# Antibody variants against an EndoU domain-containing protein

The target is an EndoU domain-containing protein from Pseudomonadota.

Target sequence (residues named without a prefix): MGHEGKARIGKITNAPNQHGVYTAKVEVFDKSSGTWVAKGRDSSFFPDSWNRQKVMSEIRGAYNNGTVSSDGKWSGISPSGVKIEGWLDKTGNINTAYPIHE

Starting antibody Fv (heavy chain H: and light chain L:, each numbered sequentially): VH: EVQLVQSGAEVKKPGSSVKVSCKASGYTFTDANIHWVRQAPGQGLEWIGEIIPKIDVTKYNQKFKDRATLTVDKSTSTAYMELSSLRSEDTAVYYCARPKERSLAIVFDVWGQGTLVTVSS VL: DIQMTQSPSSVSASVGDRVTITCKASQSVSNYLAWYQQKPGKSPKLLIYKANNLQSGVPSRFSDSGSGTDFTLTISSLQPEDFATYFCQQSFYLPVTFGGGTKVEIK

Predicted complex (target, then binder):
């Protein structure tokens, strides 16, 4: 009932590293089985101690000092030393950002 | 053969602008970024910025952000660097360069021949 | 900006000599270091990229060592075509920055 359309962090697949970055499977509730099932590949997560404002500033910092490939993929090192990657949209704005577990 | 061919040398007065062209050949123009680097006489190299031709995105060295403009014309496979409010210390050879494909680092394996810009009164 | 300090600024050497050039970054650049050769009136030529990766067509007498902040380019046996100016470059951070250069001259 309260699980419909919800997602949760499932199994941790890489423990938090020295920066607090970790990976895990994302699970969604499957109505037909009544259980939580893993969907897609592992996801990477910013440290749980970072609030939304911290995440945004670290992404901006990594992008500002980072590189961009010819197809719009970007990569950089944040002020806290976290490697962050993502994609630009068609107008050159940051579209996606995710930390790399190293 | 991958080539970057630049426009010829220019002599400019202080306060004017210069626009250097860089025509690419031997590869698909939108498959690589174009960087601009300058070298004052007898000195080291200084990065000006880069442009991503596919999406027309630029990144600038903060030192040049207010005076440099990087553009491309995809139909002619040509990149341009314009530097405004020229001063005598802008006298340098200006290079366009292409980064090594699929490198995780910005390194330049293809360079234009250079364009000498001389700023004098 | 990351400061790249090369030493020496010049070296006089003879054909057959072993030449070493150092490059020091003001903070760690991991292994994101490249070396270029430049002859008068010519564009730079890439020698080594991402530390220890020899560019295609570059003779094996060129090598480098180091990581983090301290890097060394070595020419094991200097040849006549090696008299040139050499630059290091970091690309771990933007702006990309270069060393001041080392001129290798005939003695």
């Amino acid at each position: 009932m309260g699980h419909e359309g919800k997602a949760r962090i499932g199994k941790i697949t890489n423990a938090p590293n020295q920066h607090g970055v970790y990976t895990a499977k994302v699970e969604v509730f499957d109505k037909s089985s009544g259980t939580w099932v893993a969907k897609g590949r592992d996801s990477s997560f910013f440290p749980d101690s970072w609030n939304r404002q911290k995440v945004m500033s670290e992404i901006r910092g990594a992008y500002n000092n980072g590189t961009v490939s010819s197809d719009g993929k970007w990569s950089g090192i944040s002020p806290s030393g976290v490697k962050i990657e993502g994609w630009l949209d068609k107008t050159g704005n940051i579209n996606t950002a995710y930390p790399i577990h190293e | 053969e991958v080539q970057l061919v630049q426009s010829g040398a220019e002599v400019k007065k202080p306060g004017s602008s210069v626009k250097v062209s860089c025509k690419a050949s031997g590869y698909t123009f939108t498959d690589a970024n174009i960087h601009w680097v300058r070298q004052a006489p007898g000195q080291g190299l200084e990065w000006i910025g880069e442009i991503i031709p596919k999406i027309d995105v630029t990144k600038y060295n903060q030192k040049f952000k207010d005076r440099a403009t990087l553009t491309v014309d995809k139909s002619t496979s040509t990149a341009y660097m314009e530097l405004s409010s020229l001063r005598s210390e802008d006298t340098a050879v200006y290079y366009c360069a292409r980064p090594k494909e699929r490198s995780l680092a910005i390194v330049f394996d293809v360079w234009g021949q250079g364009t000498l810009v001389t700023v004098s009164s | 900006d990351i400061q790249m300090t090369q030493s020496p600024s010049s070296v006089s050497a003879s054909v057959g000599d072993r030449v070493t050039i150092t490059c020091k970054a003001s903070q760690s650049v991991s292994n994101y270091l490249a070396w270029y050769q430049q002859k008068p009136g010519k564009s730079p030529k890439l020698l080594i990229y991402k530390a220890n990766n020899l560019q295609s067509g570059v003779p094996s007498r060129f090598s480098d060592s180091g990581s983090g902040t301290d890097f060394t380019l070595t020419i094991s046996s200097l040849q006549p075509e090696d008299f040139a100016t050499y630059f290091c470059q970091q690309s771990f951070y933007l702006p990309v920055t270069f060393g001041g250069g080392t001129k290798v001259e005939i003695k």

All structures and binding effects described here are computed, and none has been measured in a laboratory.

## Trial 1

Would H:Ile55→Tyr make the starting binder better?

Probably, yes. In CDR-H2, the isoleucine rests against Leu88 alone. Tyrosine keeps that contact, reaches Asp71, Gly72, Asp89, Lys90 and Gly92, and hydrogen-bonds to the Asp71 backbone. A broad ring with a polar tip seems to suit this patch of strand and loop. Elsewhere, H:Asn33 replaces H:Ile52 against Ser70, while H:Leu104 gains contact with Lys73 and a hydrogen bond from its backbone to Thr67. This variant becomes the reference, the best design so far, on which new mutations are made.

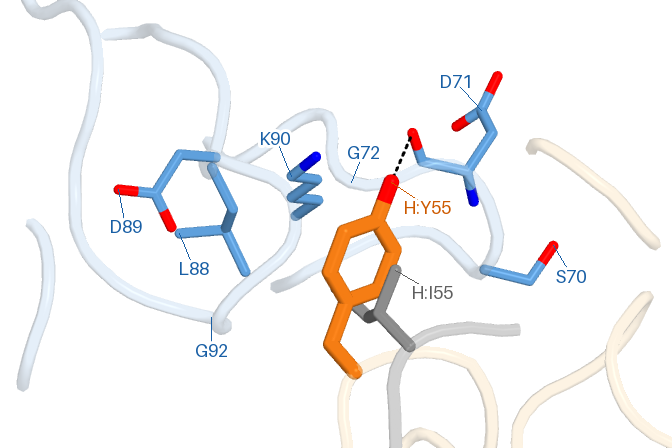
H:Ile55→Tyr, with the old side chain gray, the new one orange, and target residues including Asp71, Leu88 and Lys90 blue. The close-ups each come from a single predicted structure, whose polar contacts are dashed; a bond that most other predictions lack is treated as absent in the text.

## Trial 2

Does H:Leu104→Phe make this antibody a weaker binder?

Yes, it is predicted to be far weaker, so leucine stays. This CDR-H3 leucine lies along Lys73, Trp74 and Ser75 while its backbone bonds to Thr67. Phenylalanine touches all four but loses the hydrogen bond. H:Asn33 also loses contact with Ser70, and L:Leu94 with Thr67, suggesting that the rigid ring nudges the antibody out of position.

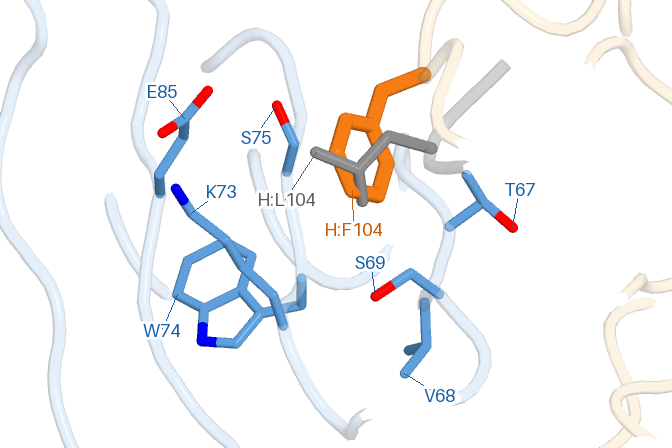
H:Leu104→Phe beside target residues including Thr67, Lys73, Trp74 and Ser75.

## Trial 3

Would H:Ile52→Leu with H:Lys59→Trp strengthen the binder's grip?

No, the modelled grip weakens greatly, and neither is kept. In the reference's CDR-H2, H:Ile52 sits against Val68, and H:Lys59 leans on Tyr63 while hydrogen-bonding to the backbones of Tyr63 and Gly66. The variant cannot be placed reliably on the target. Tryptophan would struggle to reproduce the lysine's two bonds, but either mutation could be responsible.

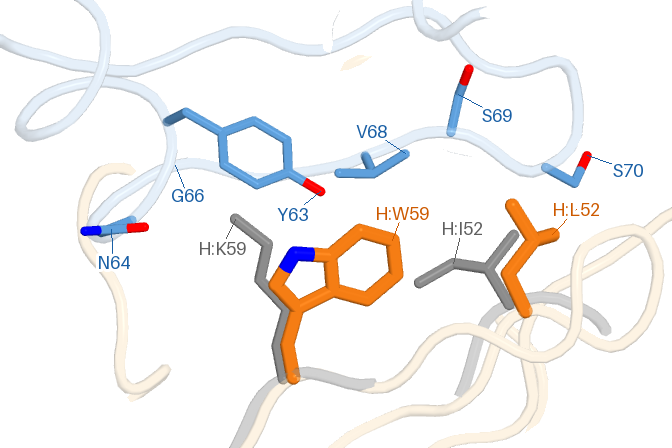
H:Ile52→Leu and H:Lys59→Trp laid onto the reference's pose, near the target's Tyr63, Gly66 and Val68.

## Trial 4

Where does H:Ile52→Met stand relative to the reference?

Behind it in predicted binding, so isoleucine stays. Methionine extends this CDR-H2 contact from Val68 to Ser70 and Leu88, but H:Tyr55 loses its own hold on Leu88. The longer, more flexible chain may be competing with a well-placed neighbor, which would explain why touching more of the target does not help.

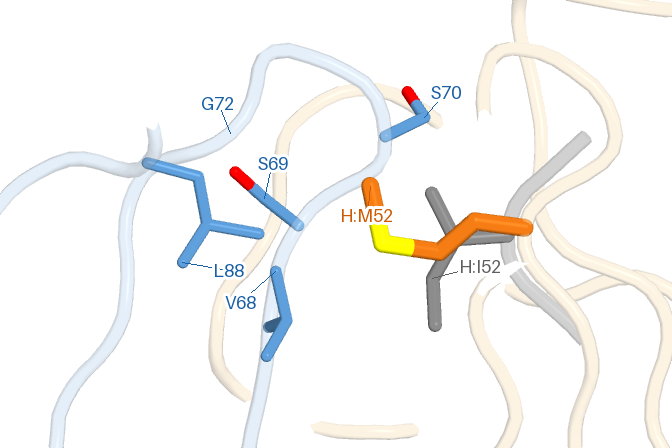
H:Ile52→Met among target residues including Val68, Ser70 and Leu88.

## Trial 5

Do H:Val57→Leu and L:Tyr93→Asn undermine what the reference does well?

No, the pair roughly keeps pace in the predictions, and the reference is unchanged. In CDR-H2, the valine's contact with Gly92 gives way to a leucine that grazes Tyr63 and Leu88. In CDR-L3, the tyrosine's packing against Ile77 becomes a faint touch on Asn65 and Ile77. Neither original contact seems essential, although opposing effects could be cancelling.

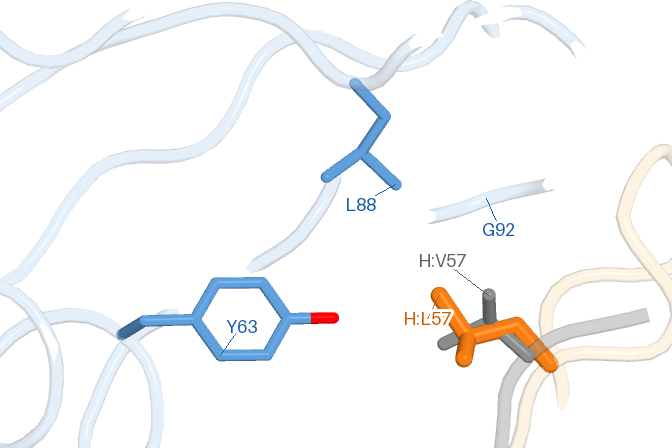
H:Val57→Leu with the target's Tyr63, Leu88 and Gly92.

## Trial 6

Would H:Asp31→Tyr make the binder better?

Probably not; it looks far worse and is dropped. This CDR-H1 aspartate hydrogen-bonds to Ser70 through its backbone, whereas the variant yields no dependable bound structure. Tyrosine has the same backbone atoms, so the bond alone does not explain the result. Added bulk or lost negative charge might.

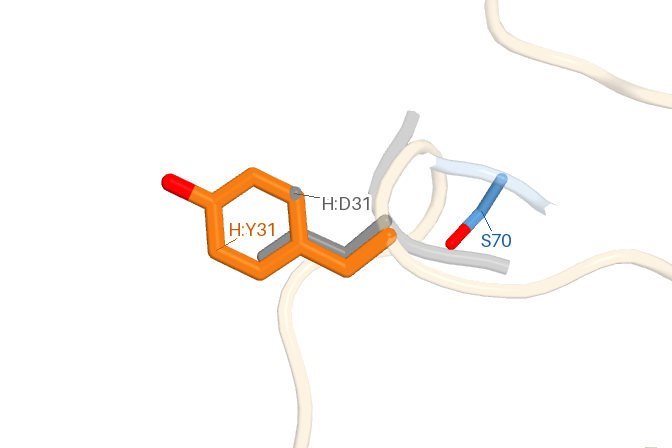
H:Asp31→Tyr next to the target's Ser70.

## Trial 7

Does L:Tyr93→Glu make the antibody a weaker binder?

Yes, much weaker by prediction, and it is not kept. The CDR-L3 tyrosine lies against Ile77, but with glutamate the antibody's placement becomes uncertain. Since asparagine is tolerated here in trial 5, albeit alongside another mutation, the negative charge is a likelier cause than the missing ring.

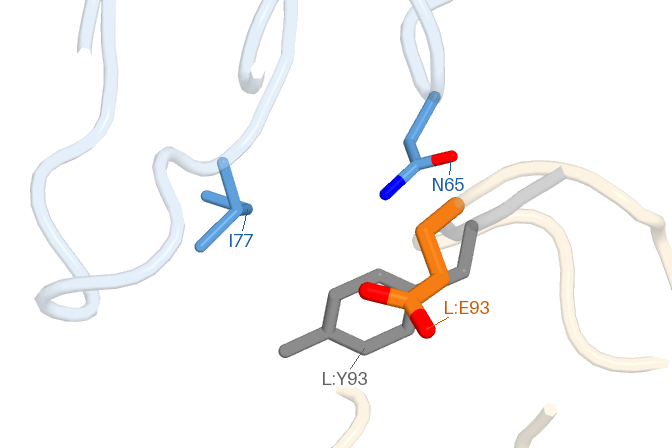
L:Tyr93→Glu near the target's Asn65 and Ile77.

## Trial 8

Would H:Arg102→Ser tighten the hold on the target?

No, the hold is expected to loosen sharply, so arginine stays. This CDR-H3 residue only brushes Ser69, Ser70 and Asp71, yet no trustworthy binding arrangement emerges with serine. Such faint contacts do not account for the loss. Arginine may support the loop's shape or offer longer-range attraction to Asp71.

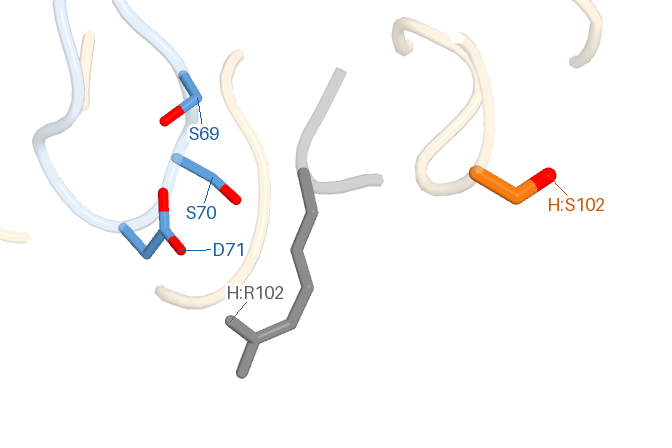
H:Arg102→Ser laid onto the reference's pose, beside the target's Ser69, Ser70 and Asp71.

## Trial 9

Where does the variant with H:Ala32→Tyr and H:Val57→Gln stand?

Far behind the reference in computed binding, and both are discarded. H:Ala32 in CDR-H1 skims Ser70, and H:Val57 in CDR-H2 meets Gly92. The variant's position is too uncertain to assign new contacts. A large ring may not fit where alanine sits, or polar glutamine may be a poor substitute for valine; this trial cannot separate the two.

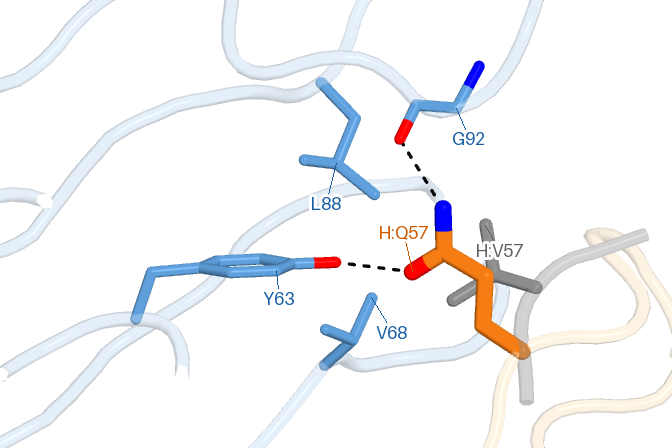
H:Val57→Gln with the target's Tyr63, Val68, Leu88 and Gly92.

## Trial 10

Does L:Tyr93→Arg undermine the reference's strengths?

No, it is predicted to build on them, and it becomes the new reference. The tyrosine's packing against Ile77 gives way to glancing contacts with Asn65, Ile77 and Ser78, and its CDR-L3 neighbor L:Leu94 leaves Thr67. These contacts do not explain the gain. A preference for positive charge would fit arginine helping, asparagine being tolerated and glutamate doing harm, though no salt bridge appears.

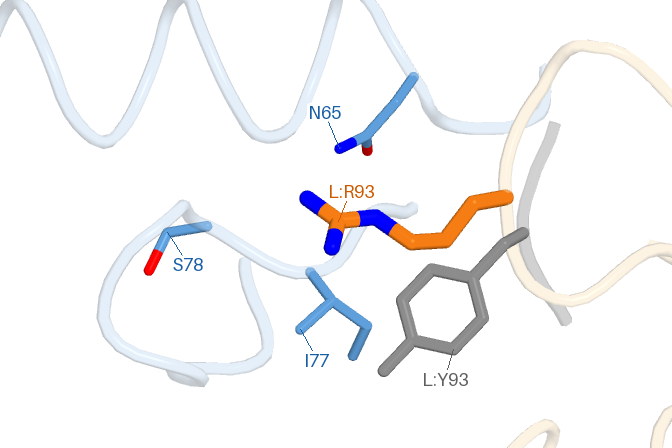
L:Tyr93→Arg beside the target's Asn65, Ile77 and Ser78.

## Trial 11

Would L:Leu94→Phe improve the binder?

Probably not; it looks much worse, so leucine remains. This CDR-L3 leucine nestles against Asn65 and Gly66 and shares a backbone-to-backbone hydrogen bond with Asn65. Phenylalanine retains only the packing with Asn65. H:Leu104 also loses Ser75 and L:Phe92 loses Ile77, as though the ring props the antibody away from the end of the target's helix.

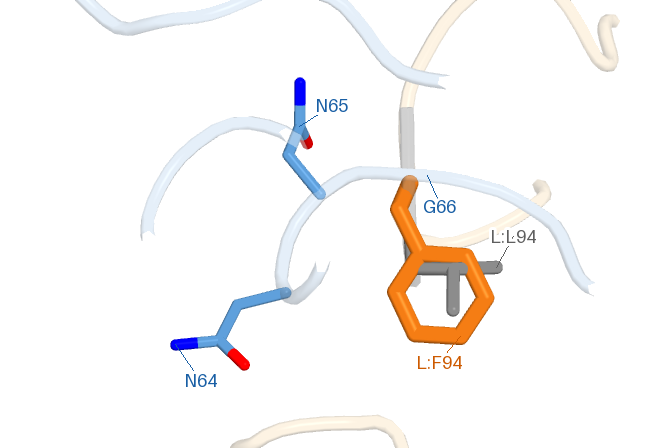
L:Leu94→Phe with the target's Asn64, Asn65 and Gly66.

## Trial 12

Does L:Leu94→Lys weaken binding?

Yes, predicted binding falls steeply, and the reference stands. Lysine still touches Asn65, bonds to it through its own backbone, and adds a hydrogen bond to the Gly66 backbone. However, the leucine's backbone-to-backbone pairing with Asn65 and its packing against Gly66 disappear.

Across the interface, H:Lys54 gains a bond to the Ser70 backbone, H:Asp31 trades its Ser70 bond for simple contact, and H:Tyr55 picks up Val68 but loses both bonding and packing with Asp71. Both replacements for L:Leu94 lose the backbone pairing, which suggests that it helps align the whole antibody.

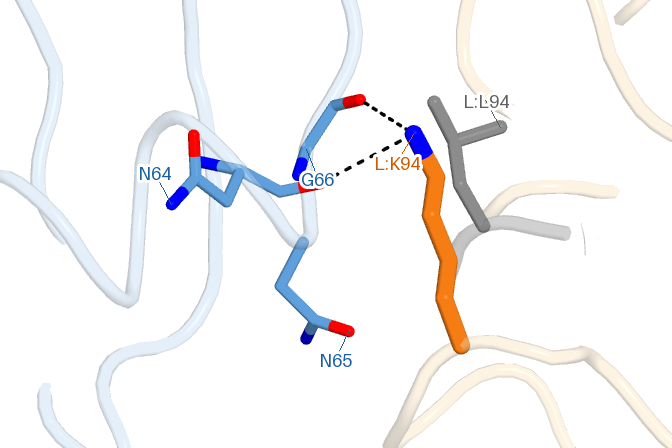
L:Leu94→Lys with the target's Asn64, Asn65 and Gly66.

## Trial 13

Would H:Lys54→His strengthen the grip?

No, the computed grip is far weaker, so lysine stays. Either side chain at this CDR-H2 position merely grazes So70, leaving the result unexplained by contacts. Histidine is mostly uncharged at neutral pH, so lost attraction to nearby Asp71 is one possibility.

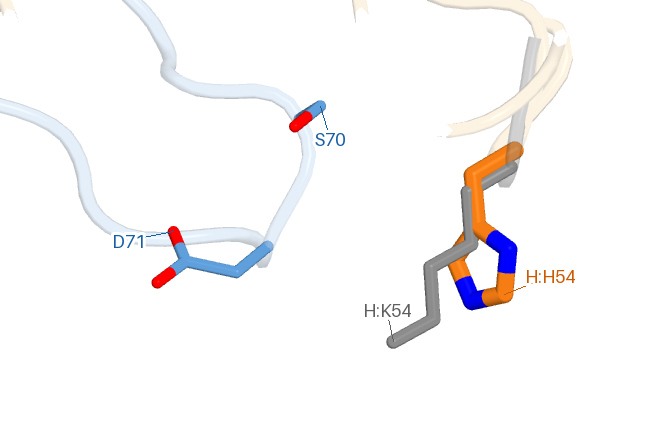
H:Lys54→His near the target's Ser70 and Asp71.

## Trial 14

Where do H:Val107→Asp and L:Tyr32→Leu together place the binder?

Ahead of the reference in predicted binding, and both are carried forward. Neither valine nor aspartate at this CDR-H3 position touches the target consistently. In CDR-L1, the tyrosine brushes Lys83, while leucine makes no lasting contact. The benefit may be indirect, perhaps through loop shape, and cannot be assigned to either mutation alone.

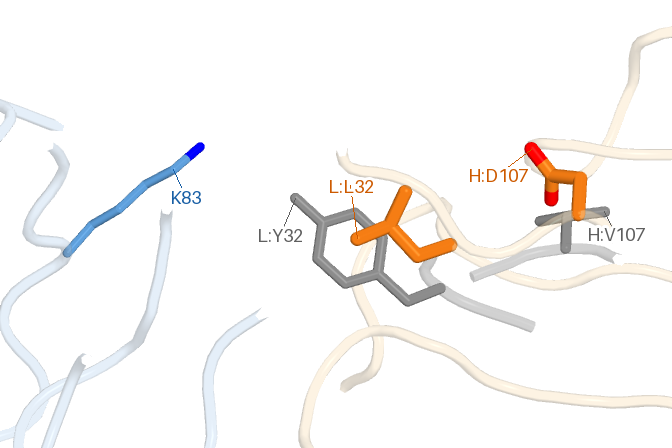
H:Val107→Asp and L:Tyr32→Leu with the target's Lys83.

## Trial 15

Do H:Arg102→Tyr and H:Ser103→Gly undermine what the reference does well?

Yes, modelled binding declines, and neither is kept. In the current reference's CDR-H3, the H:Arg102 backbone bonds to Ser70, and H:Ser103 lightly touches Val68 and Ser69. Tyrosine makes no consistent contact and glycine only skims Ser69, although L:Leu94 regains Thr67. The decline is consistent with arginine's apparent importance in trial 8, but glycine may also loosen the loop.

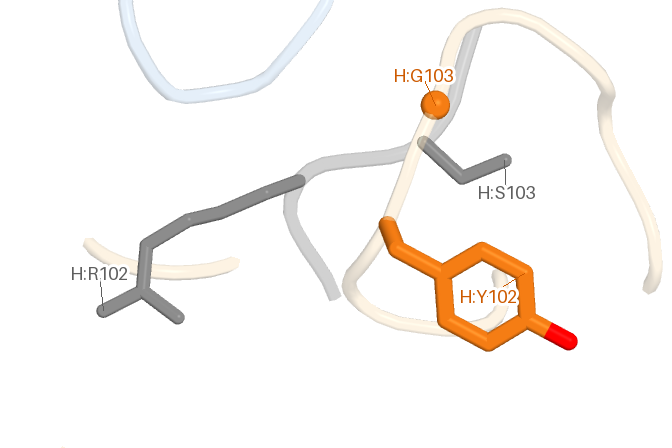
H:Arg102→Tyr and H:Ser103→Gly, with the reference binder laid onto the variant's pose.

## Which design ranks highest?

The trial 14 design, carrying H:Ile55→Tyr, H:Val107→Asp, L:Tyr32→Leu and L:Tyr93→Arg, is predicted to bind far better than the start, and its interface is modelled with confidence.

Final sequence: VH: EVQLVQSGAEVKKPGSSVKVSCKASGYTFTDANIHWVRQAPGQGLEWIGEIIPKYDVTKYNQKFKDRATLTVDKSTSTAYMELSSLRSEDTAVYYCARPKERSLAIDFDVWGQGTLVTVSS VL: DIQMTQSPSSVSASVGDRVTITCKASQSVSNLLAWYQQKPGKSPKLLIYKANNLQSGVPSRFSDSGSGTDFTLTISSLQPEDFATYFCQQSFRLPVTFGGGTKVEIK

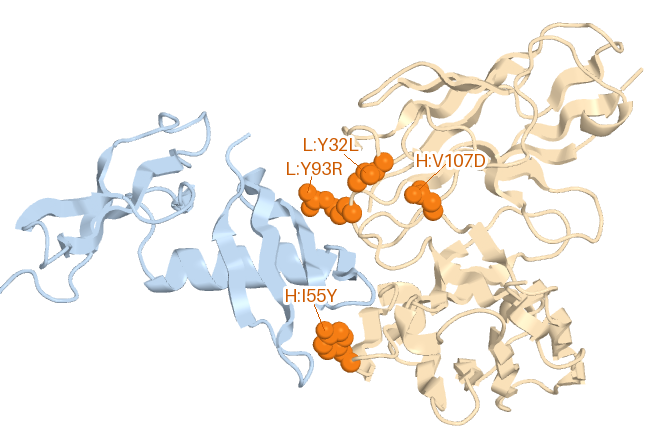
The final complex, with the target pale blue, the binder pale orange, and side chains that differ from the start as orange spheres.

## What does this target want from a binder?

The predictions favor hydrogen bonds to the target's backbone between Tyr63 and Asp71: H:Lys59 to Tyr63 and Gly66, L:Leu94 to Asn65, H:Asn33 to Val68, and H:Tyr55 to Asp71. The backbones of H:Asp31 and H:Arg102 also bond to Ser70.

For packing, they favor a polar-tipped ring at H:55 over the Leu88 patch, and branched aliphatic side chains at H:52 on Val68, H:104 along Lys73 to Ser75, and L:94 on Asn65 and Gly66. H:Ile106 on Thr67 and L:Phe92 on Ile77 add contacts, though neither is varied here. Positive side chains are preferred at H:54, H:102 and L:93, where the final arginine rests against Asn65. H:Asp107 and L:Leu32 are favored as a pair.

The predictions argue against phenylalanine at H:104 or L:94, lysine at L:94, methionine at H:52, tyrosine at H:31 and glutamate at L:93. More broadly, they discourage gaining new contacts at the expense of existing backbone hydrogen bonds or a neighbor's packing.